# Redesigning a nanobody against an MGMT family protein

The surface covered by this nanobody lay on an MGMT family protein from Gammaproteobacteria, and consisted of a helical face bearing charged and polar side chains, together with a neighboring loop.

Target sequence: MDKPQKIISVVKLIPKGSVASYGQVADLAGLPRRARLVGKVLREADDSSLPWHRVLRANGTIAFEAQSEQGQHQTARLNQEGIVVVSNKVDLKKYQWQPSLTEILLQLNY

Starting nanobody sequence: EVQLVESGGGVVQPGGSLRLSCVASRITVSKKSMAWYRQTPGNQRDWLATIETDGEAFYADSVKGRFTVSRDNAKNTVYLQMNSLRPEDTALYYCRDYKGRYWGQGTLVTVSS

Modelled complex:
Amino acid sequence: MDKPQKIISVVKLIPKGSVASYGQVADLAGLPRRARLVGKVLREADDSSLPWHRVLRANGTIAFEAQSEQGQHQTARLNQEGIVVVSNKVDLKKYQWQPSLTEILLQLNY
Amino acid sequence: EVQLVESGGGVVQPGGSLRLSCVASRITVSKKSMAWYRQTPGNQRDWLATIETDGEAFYADSVKGRFTVSRDNAKNTVYLQMNSLRPEDTALYYCRDYKGRYWGQGTLVTVSS
Repeated sequence: MDKPQKIISVVKLIPKGSVASYGQVADLAGLPRRARLVGKVLREADDSSLPWHRVLRANGTIAFEAQSEQGQHQTARLNQEGIVVVSNKVDLKKYQWQPSLTEILLQLNY
Repeated sequence: EVQLVESGGGVVQPGGSLRLSCVASRITVSKKSMAWYRQTPGNQRDWLATIETDGEAFYADSVKGRFTVSRDNAKNTVYLQMNSLRPEDTALYYCRDYKGRYWGQGTLVTVSS
């Protein structure tokens, strides 16, 4: 499985109502320190079922400007899942995904 | 090549309603995230709404509660129902595959007394 597919597989596991950071996705995909690659892969993916909106910066900030098309769209998708966005930021203490390592290894076929 | 034909625009009084249509060719609207945008002179196009392949819809704050996006898969058509129209809704309206690059000519909506 190539690097983009590993990233996509991890992002698809983020449950509704939870979020993850770009770095967290990279780590779970077995690609430590490749957070920028996660952003590139999500931007280029052509899969409408991919929950790209659940991926944020490490401090919980949406990576797009709040007034931009992408920022408004991501905020709308997060709000519709019950995830509160305030000043372009999500409270990671409340919403950050905490997967078990065993579950990740089984679902990703490592 | 992808073709998008918007229609249904016109002149309407404040508080009125219009339904816009977007007929697509060379893409299947049920298999794409389809979106509506609008543009006023001298400004960038603003995102308004997206309908996903599973039918779930998302709206910009400026139109939420007043606009509804829907589609008819048999006609390969996406709709934008616009209610409670305001003068600030006056714009050229476009649809698009959200991740696509093709724009149609748009359909003009004018909201005035």

All structures, and all judgments of stronger or weaker binding, came from computation rather than measurement. Residues are numbered sequentially along each chain, without an antibody numbering scheme.

At the start, the nanobody's CDR1 reached the target's loop at Asp46, while CDR2 lay against the target's His73, Ala76, Arg77 and Gln80. Framework Tyr37 and CDR3 Arg96 held the target's Glu69. Each round made mutations in the best nanobody so far, called the reference, and they were kept only if predicted binding improved.

## Round 1: Glu52 to Asp and Tyr98 to Leu

In CDR2, Glu52 formed a salt bridge with the target's Arg77; in CDR3, Tyr98 lay against the target's His73 and hydrogen-bonded to it. The variant with Asp52 and Leu98 behaved in the prediction as a compromised binder. It could not be placed reliably on the target. A shorter acid and the loss of an aromatic ring were both plausible causes.

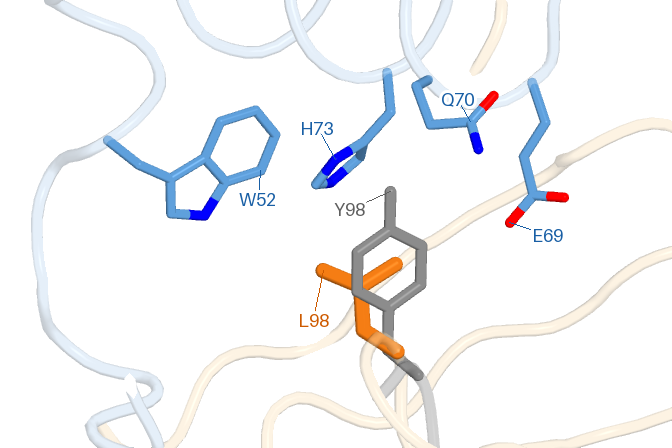
Tyr98 to Leu near the target's Trp52, Glu69 and His73, with the old side chain gray, the new one orange and target residues blue. The close-ups each come from a single predicted structure, whose polar contacts are dashed; the text counts only contacts that most of the models share.

## Round 2: Ser33 to Asn and Phe58 to Ile

Ser33 in CDR1 only grazed the target's Ser48, while Phe58 in CDR2 covered the target's His73, Ala76, Arg77 and Gln80. Predicted binding strength seemed higher for the Asn33/Ile58 variant, which became the reference.

Asn33 hydrogen-bonded to the backbone of the target's Ser48, and Ile58 covered the same patch as the ring had. The nanobody's Thr50 gained a hydrogen bond to the target's His73, while its Thr53 and Tyr98 lost theirs. The longer reach of asparagine, the compact shape of isoleucine, or both may have helped.

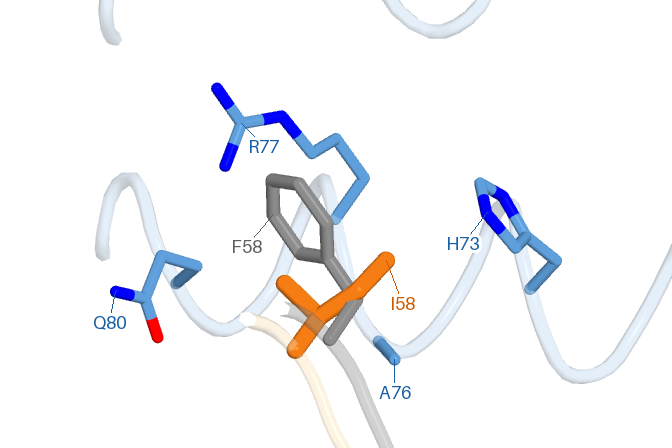
Phe58 to Ile beside the target's His73, Ala76, Arg77 and Gln80.

## Round 3: Asp54 to Asn and Ile58 to Phe

Asp54 in CDR2 now paired with the target's Arg77, and Ile58 rested on the helix. Should Asn54 and Phe58 be introduced, the model predicted, recognition would deteriorate. Asn54 made no lasting contact, Phe58 reached only the target's Arg77 and Gln80, and the hydrogen bond to the target's His73 passed from Thr50 back to Tyr98. Either the lost salt bridge or the reduced packing could have been responsible.

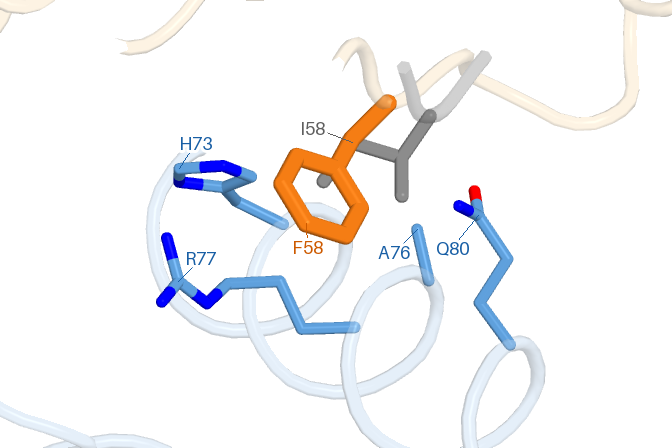
Ile58 to Phe beside the target's His73, Ala76, Arg77 and Gln80.

## Round 4: Thr53 to Ser and Tyr98 to Phe

Thr53 in CDR2 brushed the target's Ser48 and Ser49, and Tyr98 nestled against the target's Trp52, Glu69 and His73. With Ser53 and Phe98 in place, the modelled binder appeared to match the reference. Ser53 hydrogen-bonded to the target's Ser48, and Phe98 kept contact with its Glu69 and His73, suggesting that the tyrosine hydroxyl was dispensable.

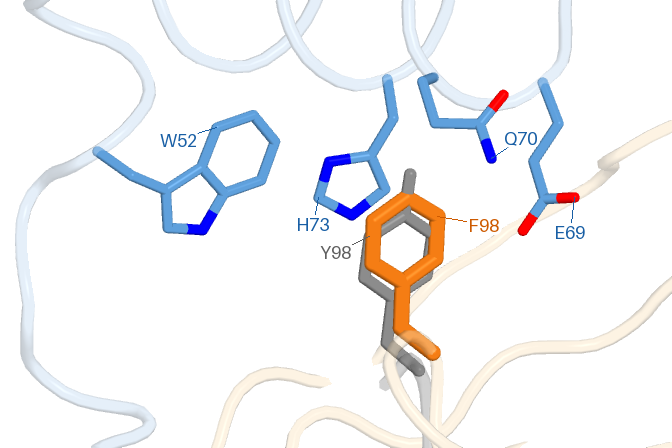
Tyr98 to Phe among the target's Trp52, Glu69 and His73.

## Round 5: Lys32 to Ile and Tyr98 to Thr

Lys32 in CDR1 lay at the fringe of the target's Ser48, while Tyr98 spanned the target's Trp52, Glu69 and His73. In silico, Ile32 with Thr98 lowered affinity. No dependable bound arrangement emerged. Threonine may have been too short to replace the ring, although the lost lysine could also have mattered.

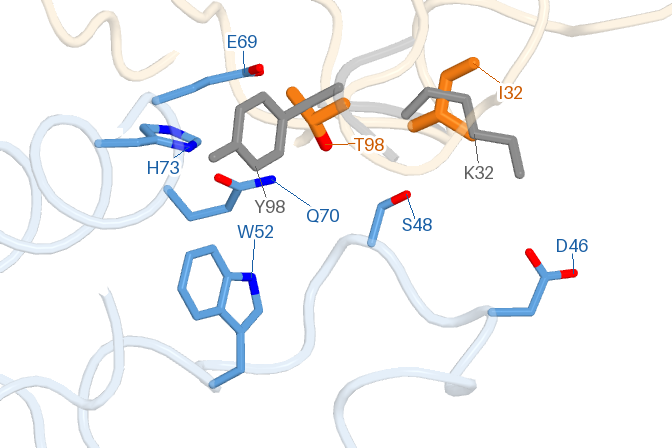
Tyr98 to Thr and Lys32 to Ile, with the target's Asp46, Ser48, Trp52, Glu69 and His73.

## Round 6: Thr50 to Ser and Tyr98 to Arg

Thr50 in CDR2 hydrogen-bonded to the target's His73, which Tyr98 also touched. Adding Ser50 and Arg98 was expected to make binding no different. Ser50 nearly lost contact, but Arg98 formed a salt bridge with the target's Glu69 and a hydrogen bond to its His73. The nanobody's Trp47 and Ile58 gave up some packing, so gains and losses may have cancelled.

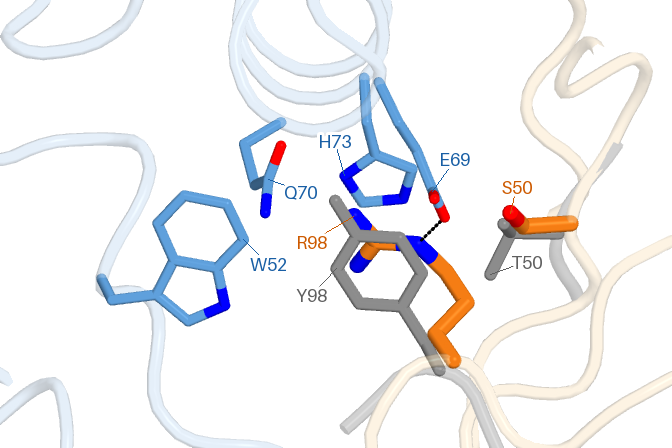
Tyr98 to Arg near the target's Trp52, Glu69 and His73.

## Round 7: Ala57 to Asp and Ile58 to Arg

Ala57 in CDR2 skimmed the target's Gln80, next to the patch covered by Ile58. The Asp57/Arg58 variant behaved computationally as a severely compromised binder. Its position on the target was uncertain. Charges were probably costly at a site suited to nonpolar packing, especially an arginine facing the target's own Arg77.

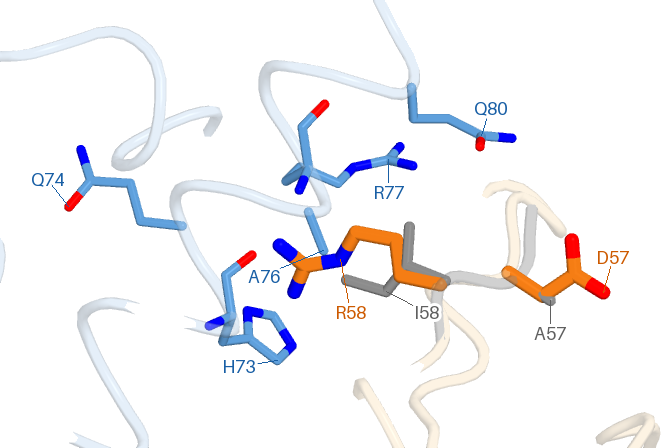
Ile58 to Arg and Ala57 to Asp, overlaid on the reference's pose near the target's His73, Ala76, Arg77 and Gln80.

## Round 8: Lys32 to Gly and Ile58 to Thr

Lys32 made only glancing contact with the target's Ser48, whereas Ile58 sat squarely on the helix. Predicted binding strength for the Gly32/Thr58 variant seemed far lower than for the reference. The model found no convincing complex. Threonine keeps isoleucine's branching but offers less nonpolar surface, and glycine may have loosened CDR1.

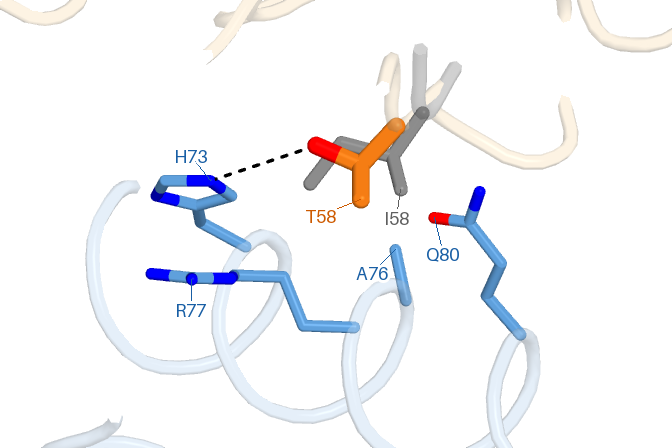
Ile58 to Thr beside the target's His73, Ala76, Arg77 and Gln80.

## Round 9: Glu52 to Ile and Glu56 to Ser

In the reference's CDR2, Glu52 leaned on the target's Arg77 without a salt bridge, and Glu56 paired with the target's Lys16. Should Ile52 and Ser56 be introduced, recognition was predicted to improve greatly. This variant became the reference, retaining Asn33 and Ile58.

Ile52 rested against the target's Arg77, and Ser56 hydrogen-bonded to its Gln80. An arginine's hydrocarbon stem makes a good packing surface, and isoleucine could probably use it without the cost of shielding an acid from water. The two mutations' shares in the gain remained unknown.

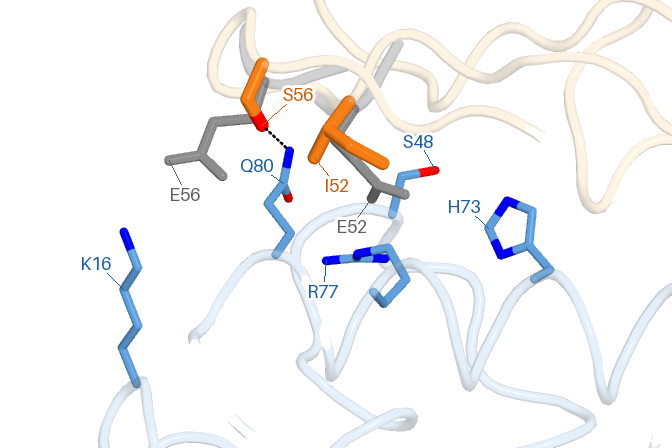
Glu56 to Ser and Glu52 to Ile, with the target's Lys16, His73, Arg77 and Gln80.

## Round 10: Arg96 to Gly and Tyr98 to His

Arg96 formed a salt bridge with the target's Glu69, and Tyr98 touched the target's Trp52, Glu69 and His73. With Gly96 and His98 in place, the modelled binder appeared to fall far short of the reference. Gly96 made no persistent contact, and His98 hydrogen-bonded to the target's Trp52 but left its Glu69. The nanobody's Tyr37 also lost its hydrogen bond to that glutamate. A replacement salt bridge from the nanobody's Arg45 apparently could not compensate.

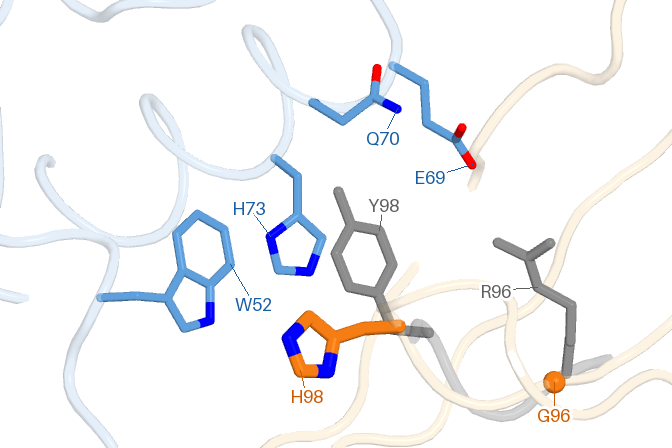
Tyr98 to His and Arg96 to Gly near the target's Trp52, Glu69 and His73.

## Round 11: Lys32 to Arg and Tyr98 to Met

Lys32 lightly touched the target's Asp46 and Ser48, while Tyr98 lay among the target's Trp52, Glu69 and His73. In silico, Arg32 with Met98 lowered affinity sharply. Arg32 remained peripheral, Met98 reached only the target's His73, and the nanobody's Lys99 lost a hydrogen bond to the backbone of the target's Leu42. Reaching Glu69 as well as His73 on the target, as Tyr, Phe and Arg had done, may have been what position 98 needed.

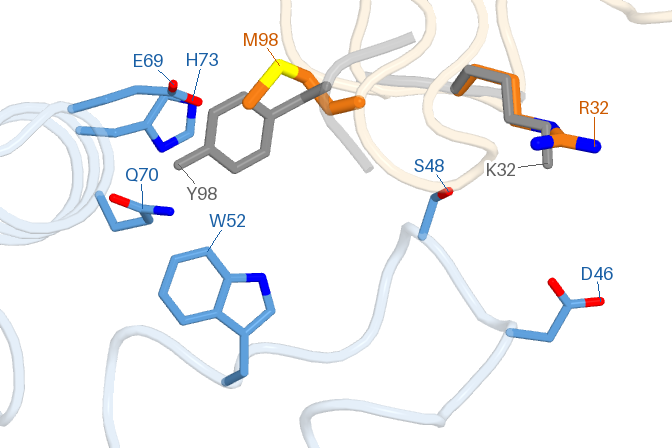
Tyr98 to Met and Lys32 to Arg, with the target's Asp46, Ser48, Trp52, Glu69 and His73.

## Round 12: Ile52 to Trp and Tyr59 to Asn

Ile52 pressed against the target's Arg77, and Tyr59 in CDR2 grazed the target's Ala76. Adding Trp52 and Asn59 to the nanobody was expected to make binding much weaker. The tryptophan touched the target's His73 and Arg77, Asn59 stayed marginal, and the nanobody's Ser56 lost its hydrogen bond to the target's Gln80. The bulky ring may have shifted CDR2, though an effect of Asn59 on the nanobody's own structure was also possible.

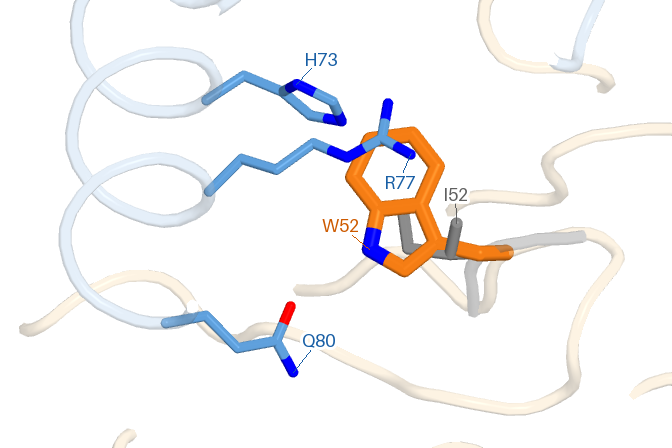
Ile52 to Trp beside the target's His73, Arg77 and Gln80.

## Round 13: Ala57 to Leu and Ile58 to Val

The backbone of Ala57 hydrogen-bonded to the target's Gln80, and Ile58 spanned the target's helix from His73 to Gln80. The Leu57/Val58 variant behaved in the model as a binder equivalent to the reference. Val58 kept the target's Ala76, Arg77 and Gln80 but not His73, and the hydrogen bonds to Gln80 from nanobody positions 56 and 57 both disappeared. Those bonds therefore seemed inessential, and valine seemed to supply enough branched, nonpolar surface.

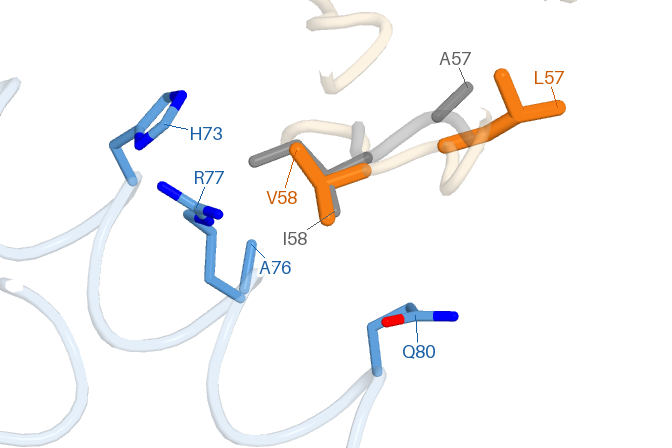
Ile58 to Val and Ala57 to Leu near the target's His73, Ala76, Arg77 and Gln80.

## Round 14: Asn33 to Tyr and Ser56 to Gly

Asn33 hydrogen-bonded to the backbone of the target's Ser48, and Ser56 to the target's Gln80. Computed binding strength for the Tyr33/Gly56 variant seemed far below that of the reference. Tyr33 kept the hydrogen bond and added packing against the target's Ser48 and His73, while Gly56 scarcely reached its Gln80. These contacts did not explain so large a drop; crowding or a more flexible CDR2 may have contributed.

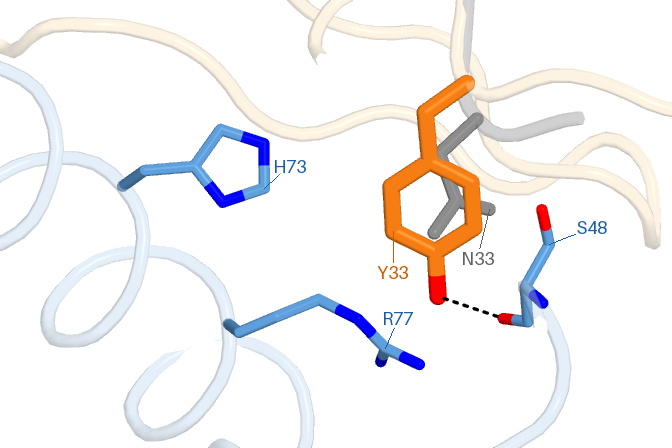
Asn33 to Tyr near the target's Ser48, His73 and Arg77.

## Round 15: Asn33 to Pro and Thr53 to Phe

Both residues met the target's Ser48, Asn33 through a hydrogen bond and Thr53 through packing. Should Pro33 and Phe53 be introduced, recognition was predicted to deteriorate markedly. Pro33 lost the hydrogen bond, and Phe53 lay across the target's Ser48 and Ser49. The nanobody's Lys31 and Lys32 gained contacts with that loop, while its Ser56 lost the bond to the target's Gln80. Proline's rigidity or the added bulk may have reseated the binder unfavorably.

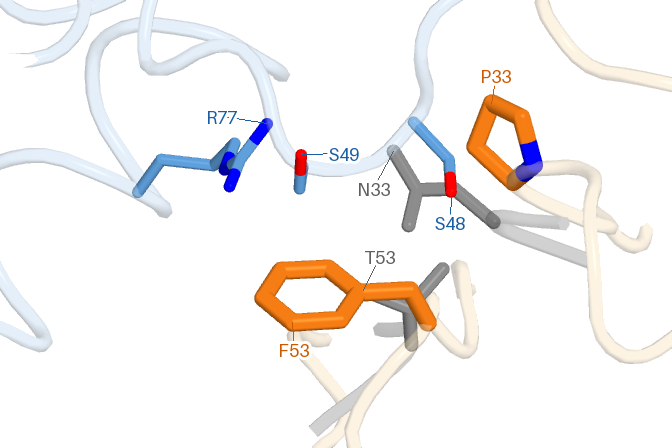
Thr53 to Phe and Asn33 to Pro near the target's Ser48, Ser49 and Arg77.

## Round 16: Thr50 to Asp and Thr53 to Val

Thr50 hydrogen-bonded to the target's His73, and Thr53 rested on the target's Ser48. With Asp50 and Val53 in place, the modelled binder appeared to underperform the reference by a wide margin. Asp50 kept the hydrogen bond and added a salt bridge to the target's Arg77, but Val53 disengaged and the nanobody's Tyr37 lost hold of the target's Glu69. New polar contacts apparently did not repay those losses and the likely cost of burying an acid.

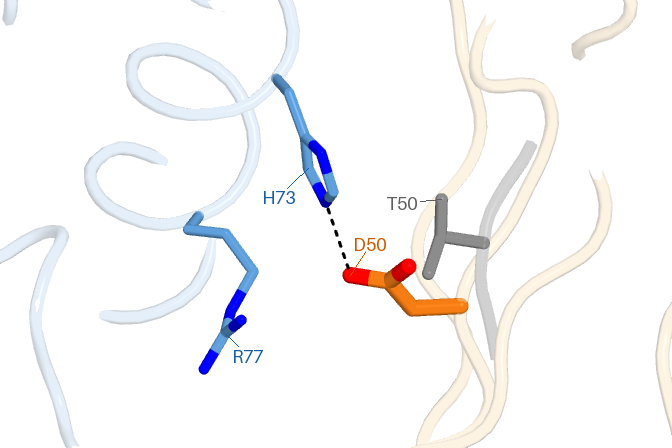
Thr50 to Asp beside the target's His73 and Arg77.

## Round 17: Asn33 to Asp and Ile58 to Val

Asn33 bonded to the backbone of the target's Ser48, while Ile58 covered the helical patch. In silico, Asp33 with Val58 lowered affinity greatly. Asp33 turned to a salt bridge with the target's Arg77, and Val58 again missed the target's His73. Because valine had been tolerated alongside Leu57, Asp33 was the likelier cause: unlike asparagine, a charged aspartate cannot donate a hydrogen bond from its side chain.

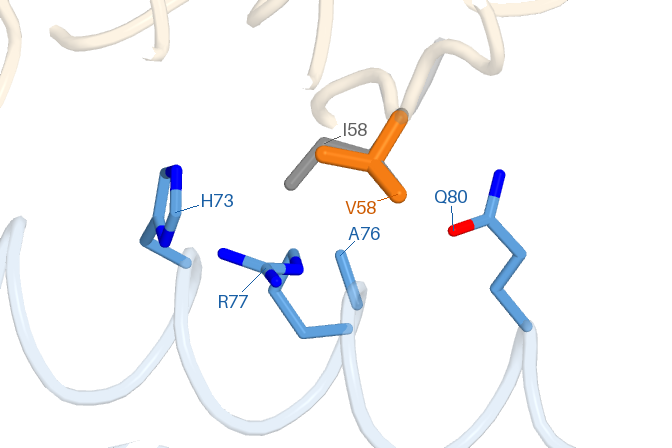
Ile58 to Val beside the target's His73, Ala76, Arg77 and Gln80.

## Round 18: Ser56 to Tyr and Ile58 to Leu

Ser56 hydrogen-bonded to the target's Gln80, which Ile58 also touched. Adding Tyr56 and Leu58 was expected to make binding much weaker. Tyr56 lay against that glutamine without a hydrogen bond, and Leu58 reached only the target's His73, Ala76 and Arg77. The ring may have been too large, or leucine's more distant branch point a poorer fit.

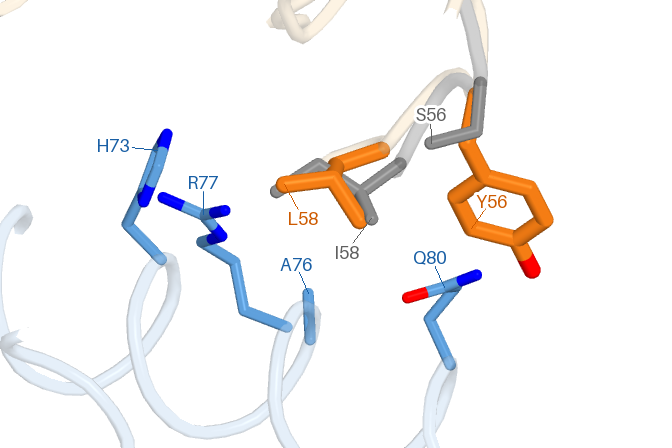
Ile58 to Leu and Ser56 to Tyr near the target's His73, Ala76, Arg77 and Gln80.

## Round 19: Ser56 to Glu and Ile58 to Phe

These mutations restored the starting residues where Ser56 bonded to the target's Gln80 and Ile58 covered the adjoining helix. The variant behaved in the prediction as a severely compromised binder. Glu56 returned to the target's Lys16, and Phe58 missed its His73. The nanobody's Ile52 lost contact with the target's Arg77, and its Ala57 and Lys99 lost hydrogen bonds, suggesting that the larger side chains displaced their neighbors.

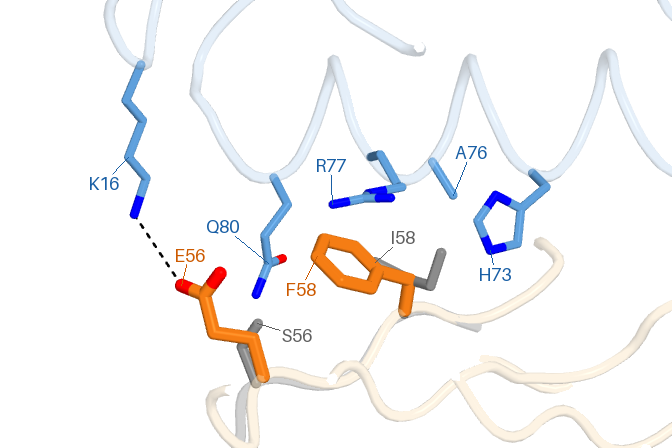
Ile58 to Phe and Ser56 to Glu, with the target's Lys16, His73, Ala76, Arg77 and Gln80.

## The final design

The best design was the reference from round 9, carrying Ser33 to Asn, Glu52 to Ile, Glu56 to Ser and Phe58 to Ile. It was predicted to bind far better than the starting nanobody, with moderate confidence in the modelled interface.

Final nanobody sequence: EVQLVESGGGVVQPGGSLRLSCVASRITVSKKNMAWYRQTPGNQRDWLATIITDGSAIYADSVKGRFTVSRDNAKNTVYLQMNSLRPEDTALYYCRDYKGRYWGQGTLVTVSS

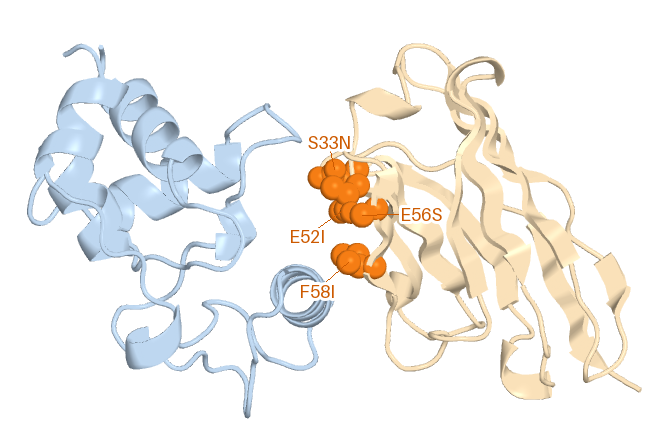
The whole final complex, with the target pale blue, the nanobody pale orange and side chains that differ from the start as orange spheres.

## What this target wants from a binder

Because mutations came in pairs, preferences at single positions remained inferences. On the target's helix at His73, Ala76, Arg77 and Gln80, the predictions favored compact, branched, nonpolar side chains: Ile at nanobody positions 52 and 58, with Val tolerated at 58 in one pairing. Framework Trp47 extended this packing, while small polar Thr50 and Ser56 bonded to the target's His73 and Gln80.

At the target's Glu69, the predictions favored keeping the nanobody's Arg96 and Tyr37, with Tyr, Phe or Arg at position 98 reaching that glutamate and the target's His73. At the target's Ser48, they favored neutral Asn33 and a small hydroxyl-bearing residue at 53, while the nanobody's Lys99 bonded to the target's backbone at Leu42 and Ala45.

The predictions disfavored variants with bulky rings at nanobody positions 33, 52, 53 or 56, a polar or charged residue at 58, or a new acid at 33 or 50. Even when such an acid formed a salt bridge with the target's Arg77, predicted binding fell, so close fit appeared to count for more than added charge pairs.